# A helical minibinder against a Dabb family protein

On this Dabb family protein from Pseudomonadota, the binder covers a helical surface and its adjoining loops, where leucine, alanine and proline lie among polar and charged side chains. The 82-residue minibinder meets it with two helices and their connecting loop.

Target sequence: MLQHIVQLGFKKDLTETDHAFIAQQCDLLKQAIPGLLDMRFVANESNRTPEFSHAFVATFSELQAHDLYQAAPEHDALRQFVAEHKTRLVVLDFTV

Starting binder: HNSNISREEYKRRRLAIFNKHVARAMASKKRFAARMRSRGQPAEELLLVPKDPADKAEARRENREIMRELRREDAELERLYQ

Computed backbone of the complex, before any changes:
């Protein structure tokens, strides 16, 4: 299984509407992408890296499911939201 | 579980199903990029995101078909492997 973690900082404080949109997109992707087992958006509770306020945490059954996810048009709305609002993005990928 | 195929054969067939449909998803992106070039618009083939509503709808329709077929093939494989 692949763990795909995307740590993010944002240009603005995320509103309740932003959180609802992101949660809806995570649910959409879990239903649309075969092999996407879980996808969550979480706050960074650490004070050590305040430049990263949030993270996406995704679990893929196969490495190729991550490729489907990256190619999927259902991912485009979330990708565009992140591209518009991010200040920073770092990725950690590892198998479990 | 109880199956007519080995665990290794199951994994091999599941990987082949995923690889086939990854290739189809990539081909869909390439076709979109080619349409953008024919319209005189710049295209980075695999990163190009449709902005026009009709292009978005077409991309989503193609991808839904790919994912439906993947799910059908995966379900058939699961029945063999149980």
């Amino acid at each position: 299984m692949l763990q795909h973690i995307v740590q993010l900082g944002f240009k603005k404080d995320l509103t309740e509407t932003d959180h609802a949109f992101i949660a809806q997109q995570c649910d959409l992707l879990k239903q649309a992408i075969p092999g996407l087992l879980d996808m969550r958006f979480v706050a960074n509770e650490s004070n050590r890296t305040p430049e990263f306020s949030h993270a996406f945490v995704a679990t893929f059954s196969e490495l190729q499911a991550h490729d489907l996810y990256q190619a999927a048009p259902e991912h485009d709305a979330l990708r565009q939201f992140v591209a518009e609002h991010k200040t920073r993005l770092v990725v950690l990928d590892f198998t479990v | 579980h109880n199956s007519n195929i080995s665990r290794e054969e199951y994994k091999r067939r599941r990987l082949a199903i995923f690889n086939k449909h990854v290739a189809r998803a990539m081909a869909s992106k390439k076709r979109f990029a080619a349409r953008m070039r024919s319209r005189g618009q710049p295209a980075e083939e695999l990163l190009l995101v449709p902005k026009d509503p009709a292009d978005k709808a077409e991309a989503r329709r193609e991808n839904r078909e790919i994912m439906r077929e993947l799910r059908r093939e995966d379900a058939e494989l699961e029945r063999l492997y149980q």

All structures and outcomes here come from prediction, with no affinity measured. Each round mutates the parent sequence, meaning the best design so far, and is compared with it.

## The helix faces over target Leu68 and Pro73

Round 1 makes F18V in helix 1, where the phenylalanine lies against target Glu62, Gln64, Ala65 and Leu68. Predicted affinity decreases sharply, and the model cannot place the binder reliably. The starting interface probably depends on the ring's broad coverage.

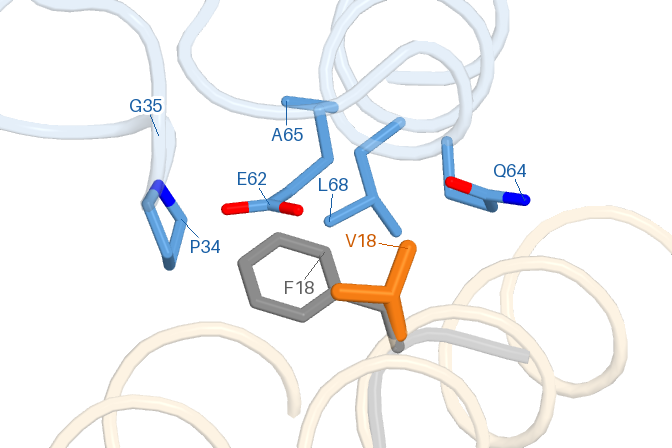
F18V overlaid on the parent's pose, with the old side chain gray, the new one orange and target residues, including Gln64 and Leu68, blue. Throughout, dashed lines are the polar contacts of just the one model drawn; the description keeps to bonds found in a majority of the models.

Round 2 pairs A59E with N63D in helix 2. Both original residues touch target Pro73, and Asn63 hydrogen-bonds to target Glu74. The predicted loss is large, leaving no dependable binding mode. New carboxylates may be repelled by target Glu74 and Asp76, though neither mutation is tested alone.

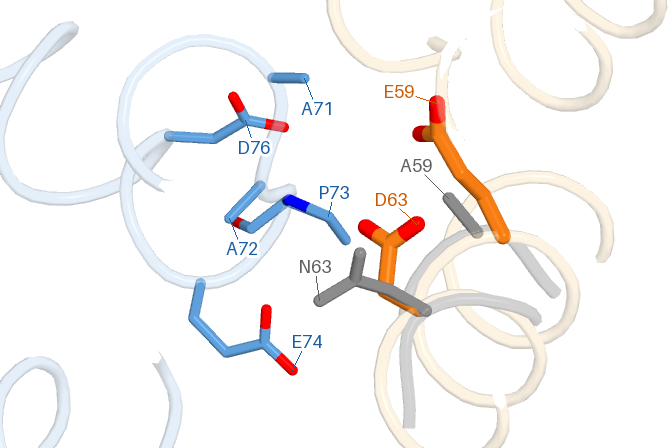
A59E and N63D on the parent's pose, near target Pro73, Glu74 and Asp76.

Round 3 combines R14Y and V22Y. Binder Arg14 forms a salt bridge with target Glu62, while Val22 rests on target Gln64, Asp67 and Leu68. By the model, this variant is far less likely to bind. Its placement is uncertain, and the lost charge, crowding at position 22 or both could be responsible.

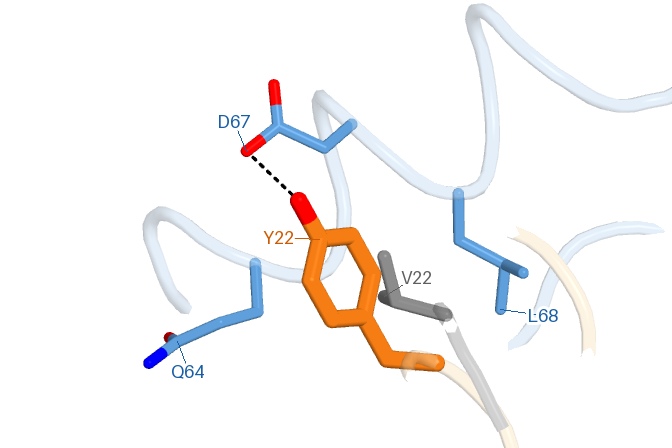
V22Y beside target Gln64, Asp67 and Leu68.

Round 4 changes that same valine alone, with V22D. The modelled interface deteriorates severely, and no convincing pose emerges. Aspartate presumably fits poorly between the target's acidic Asp67 and nonpolar Leu68.

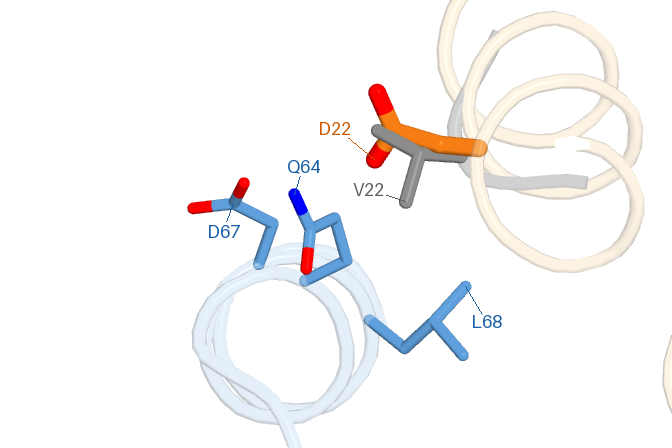
V22D superimposed on the parent's pose, with target Gln64, Asp67 and Leu68.

## Around target Ala71 and Pro73

Round 5 applies K29R to the still unchanged starting design, whose helix 1 lysine sits near the like charge of target Arg79. Predicted affinity increases greatly, and K29R enters the parent sequence. Arg29 remains near that charge but touches target Ala71 and hydrogen-bonds to the backbone of target Gln70, suggesting that its longer reach and guanidinium group supply an anchor. Elsewhere, binder Asn19, Met26 and Leu46 gain contacts, while Arg14 loses its salt bridge.

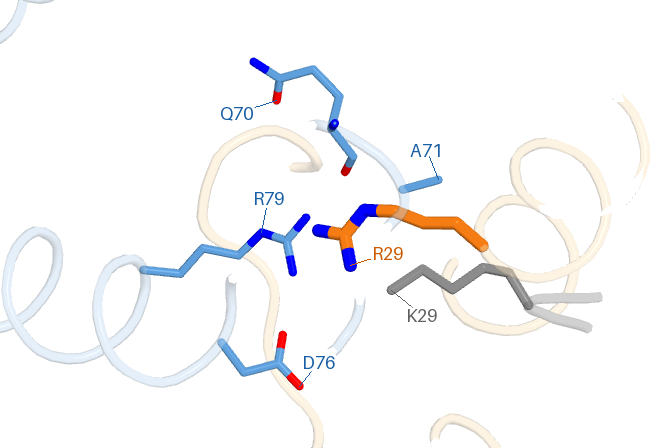
K29R among target Gln70, Ala71, Asp76 and Arg79.

Round 6, N63Q, lengthens the amide that meets target Pro73 and Glu74. The score is essentially unchanged, so asparagine stays. Glutamine keeps the proline contact without the Glu74 hydrogen bond, which therefore seems dispensable.

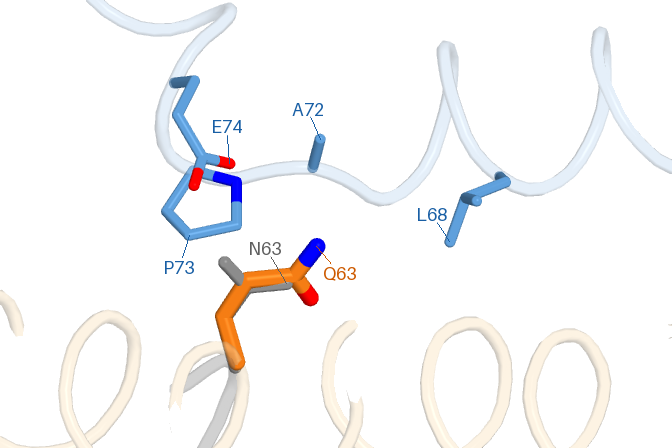
N63Q with target Leu68, Ala72, Pro73 and Glu74.

Round 7 introduces L15R and A25L in helix 1. Leu15 now has no stable partner, and Ala25 only grazes target Leu68 and Ala71. The modelled interface improves, and both are carried forward. In a shifted pose, Arg15 meets target Gln64, Leu25 covers target Ala71, and binder Arg14 regains its salt bridge and hydrogen-bonds to target Ser61. Leucine may fill space that alanine leaves open, but the credit belongs to the pair.

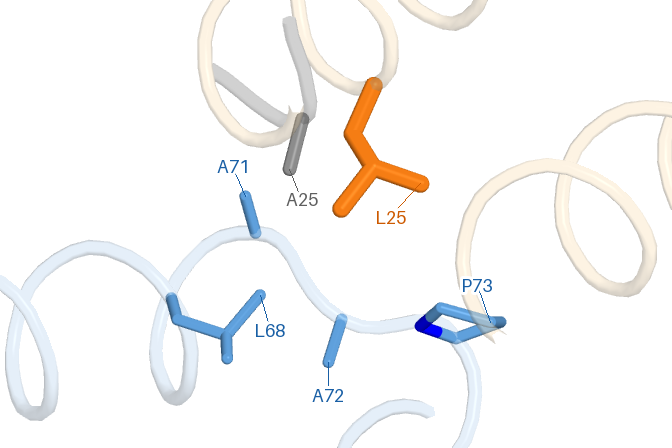
A25L facing target Leu68, Ala71, Ala72 and Pro73.

Round 8 repeats N63Q in this parent sequence, where Asn63 touches target Pro73 without bonding to Glu74. The result is a predicted gain, and Gln63 is kept. It still touches only the proline, while binder Phe18 and Val49 gain contacts and Leu46 and Leu47 lose some. The longer side chain may suit the shifted pose, although its own contacts do not explain the gain.

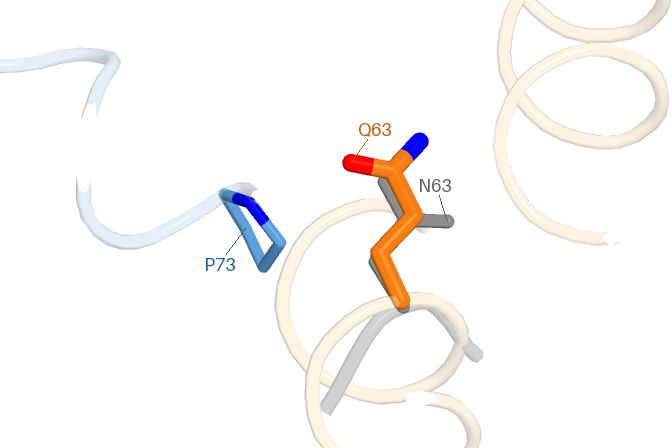
N63Q next to target Pro73.

## The connecting loop and the rim

Round 9 makes V49H in the binder's loop, replacing a valine that leans on target Asp76. The variant is far inferior by the score. It adopts a different pose, with His49 touching target Met1 and hydrogen-bonding to the backbones of target Met1 and Val96. The larger, polar ring may fit the original site poorly.

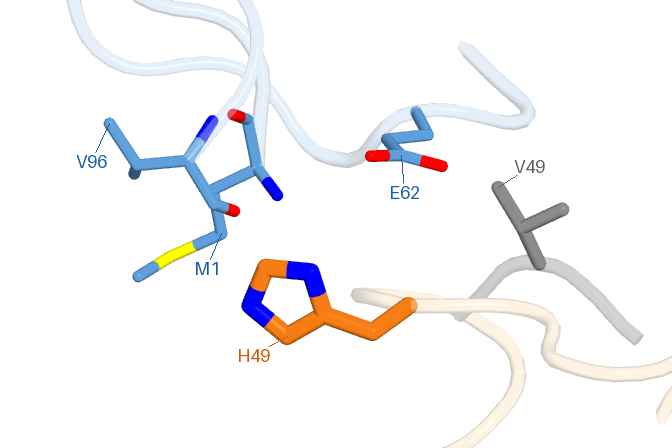
V49H with target Met1, Glu62 and Val96, the parent binder overlaid on the new pose.

Round 10, D74N, neutralizes a helix 2 aspartate that just brushes target Pro34. Predicted affinity holds level, and the mutation is not kept. Asparagine is equally peripheral, so this charge probably matters little.

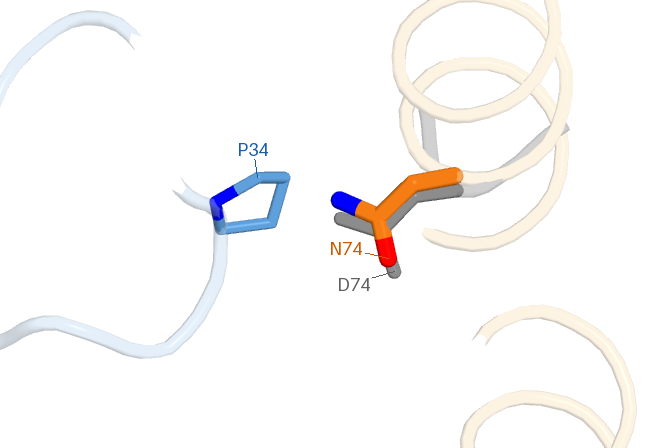
D74N near target Pro34.

In round 11, N19L replaces a helix 1 asparagine in marginal contact with target Gln64. The model rates the two designs about equally, and Asn19 stays. Leucine does settle against the glutamine, but covering a polar side chain may offer little hydrophobic benefit.

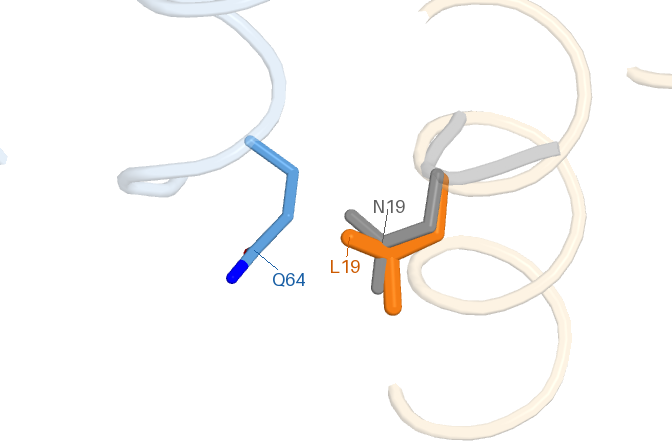
N19L alongside target Gln64.

Round 12 joins N4L, at a loop position with no lasting target contact, to R15K, where arginine lies along target Gln64. There is no clear predicted change, and neither is retained. Leu4 stays unengaged and Lys15 preserves the contact, suggesting that either long basic side chain serves.

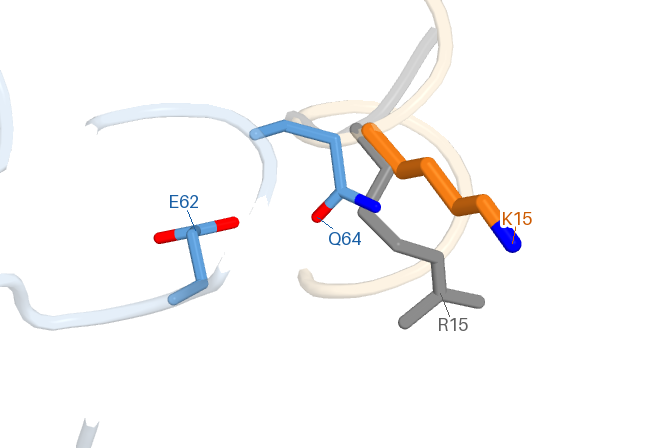
R15K with target Glu62 and Gln64.

## The helix contacts from target Pro34 to Asp76

Round 13 brings Q63L and R71P to helix 2. Gln63 touches target Pro73, while Arg71 lies over target Pro34, hydrogen-bonds to the target's Ala32 backbone and pairs with its Glu74. Predicted affinity falls steeply, with no trustworthy pose. Proline cannot make arginine's polar bonds and likely distorts the helix, though the leucine may contribute too.

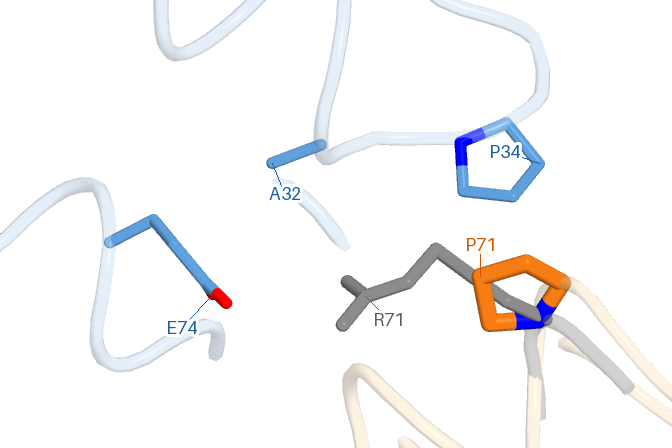
R71P placed on the parent's pose, by target Ala32, Pro34 and Glu74.

Round 14 returns to F18V, with the ring now spanning target Pro34, Glu62, Gln64 and Ala65. The variant scores about the same, and Phe18 stays. Valine reaches only Gln64, while binder Arg15 gains a salt bridge to target Glu62. The contrast with round 1 suggests that an interface better supported elsewhere can spare the ring.

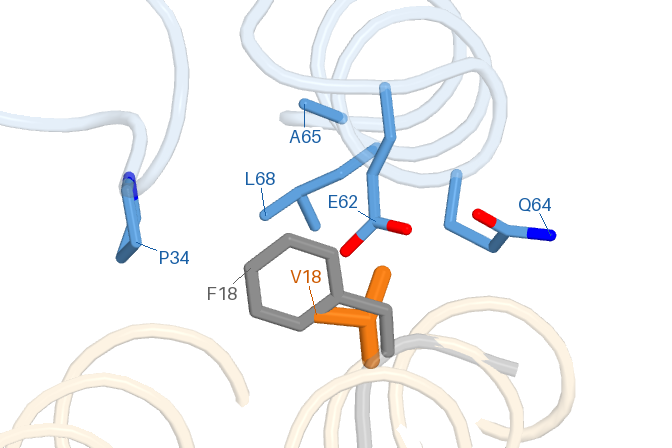
F18V amid target Pro34, Glu62, Gln64, Ala65 and Leu68.

Round 15 tests R29W with D74F. Arg29 now hydrogen-bonds to the target backbone at Ala71 and Ala72 and forms a salt bridge with target Asp76; binder Asp74 skims target Pro34. The modelled interface deteriorates. Trp29 retains only the Ala71 bond, while Phe74 presses against Pro34. The added packing may not repay the lost polar bonds, but the two effects are not separated.

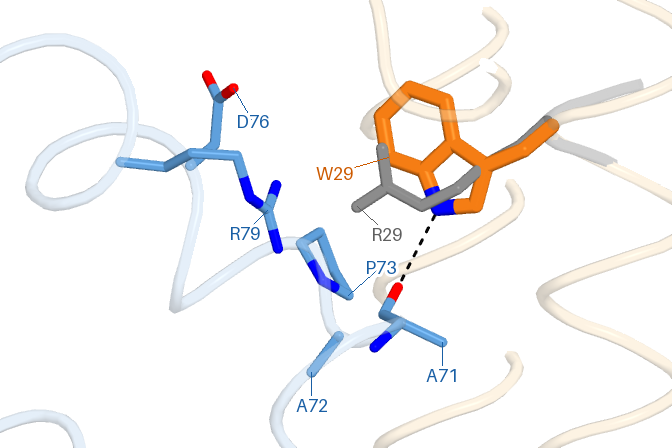
R29W near target Ala71, Ala72, Asp76 and Arg79.

Round 16, Q63I, puts a branched hydrocarbon in place of the glutamine on target Pro73. By the model, binding becomes less likely. Isoleucine keeps that contact, but in the binder's loop Leu46 and Leu47 gain contacts as Val49 leaves target Asp76. Branching near the backbone may seat the helix less favorably.

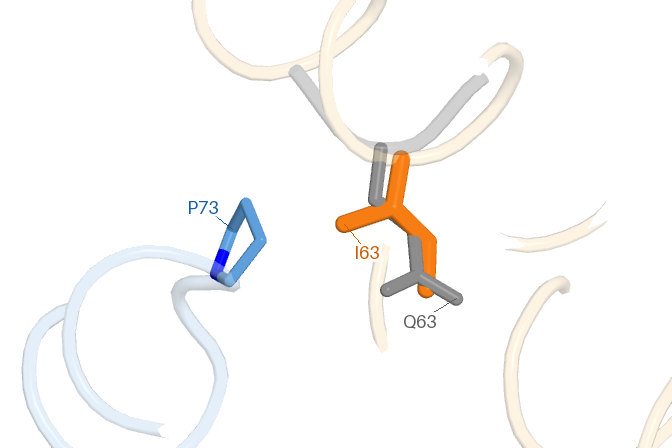
Q63I against target Pro73.

Round 17 uses R29E to reverse the charge that engages target Asp76 and the nearby backbone. A large predicted loss follows. Glu29 makes no persistent contact, even with target Arg79 in the vicinity. Its carboxylate cannot donate hydrogen bonds to backbone carbonyls and is probably repelled by Asp76.

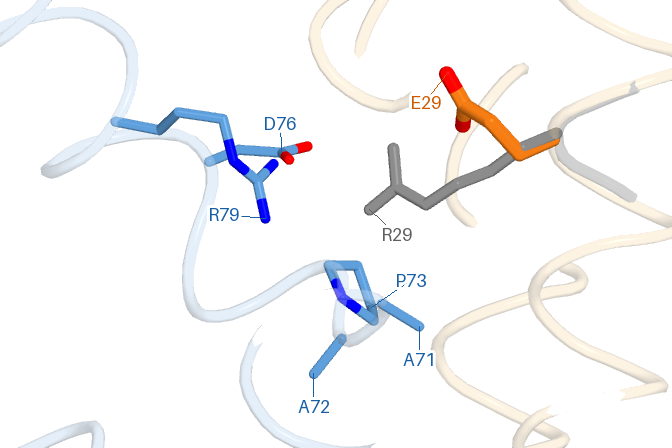
R29E with target Ala71, Ala72, Asp76 and Arg79.

Round 18 makes F18L, replacing the ring over target Pro34, Glu62, Gln64 and Ala65. Predicted affinity hardly moves, and the parent sequence stands. Leucine holds on to Glu62 and Gln64, again suggesting that partial coverage suffices in this background.

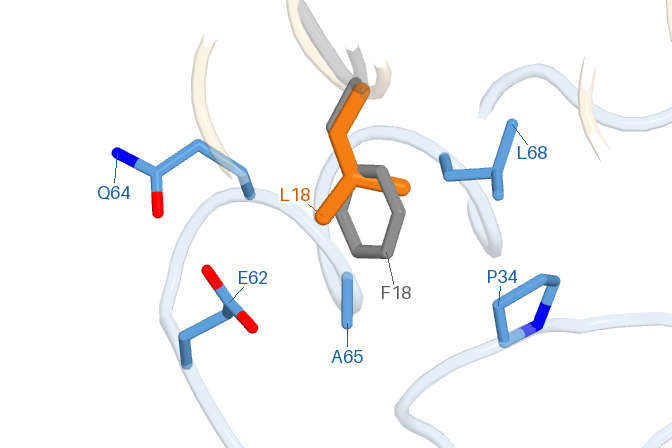
F18L beside target Pro34, Glu62, Gln64, Ala65 and Leu68.

Round 19 combines V22N, at the valine on target Asp67 and Leu68, with Q63Y, at the glutamine on target Pro73. The pair is greatly inferior by the score, and the model finds no reliable arrangement. A polar group in a nonpolar contact, an oversized ring at the proline, or both may be the cause.

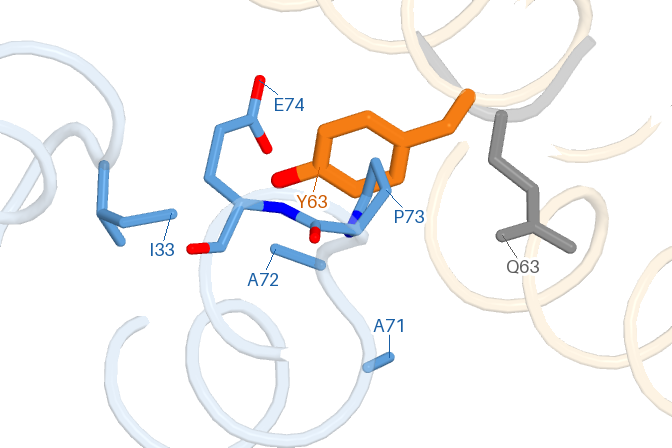
Q63Y overlaid on the parent's pose, near target Ala72, Pro73 and Glu74.

## The interface as a whole

The best design is the parent sequence from round 8, carrying L15R, A25L, K29R and N63Q. It is far superior to the start by the score, and its interface is confidently predicted.

Final binder: HNSNISREEYKRRRRAIFNKHVARLMASRKRFAARMRSRGQPAEELLLVPKDPADKAEARREQREIMRELRREDAELERLYQ

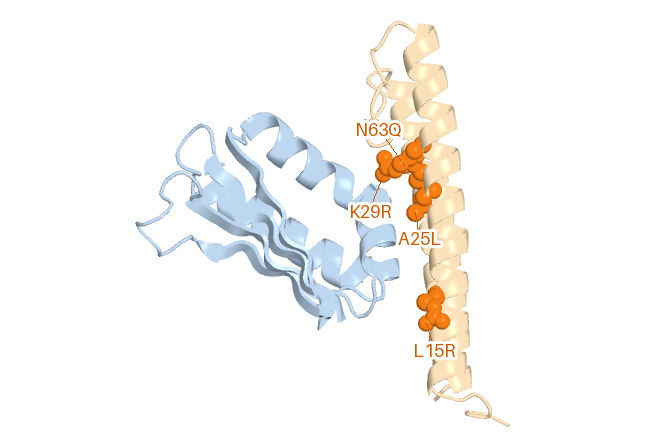
The final complex, with the target pale blue, the binder pale orange and side chains that differ from the start as orange spheres.

On binder helix 1, the predictions favor arginine at 29 to engage the target backbone and Asp76, and a compact nonpolar valine at 22 against target Leu68. Leucine at 25 and arginine at 15 are favored as a pair, with lysine also tolerated at 15, while Arg14 complements target Glu62. Phenylalanine is the safest choice at 18, where smaller hydrophobic residues pass in the better-supported interface.

On helix 2, they favor glutamine at 63 over target Pro73, depending on the background. Binder Met67 and Leu70, never varied, cover the target's Leu68 and prolines, and binder Arg71 links target Ala32 and Glu74. Binder positions 4, 19 and 74 show no clear benefit from the changes tried.

The predictions argue against acids at binder positions 22 and 29, histidine at 49 and isoleucine at 63. On the weaker evidence of paired mutations, they also disfavor acids at 59 and 63, tyrosine at 22 or 63, tryptophan at 29 and proline at 71.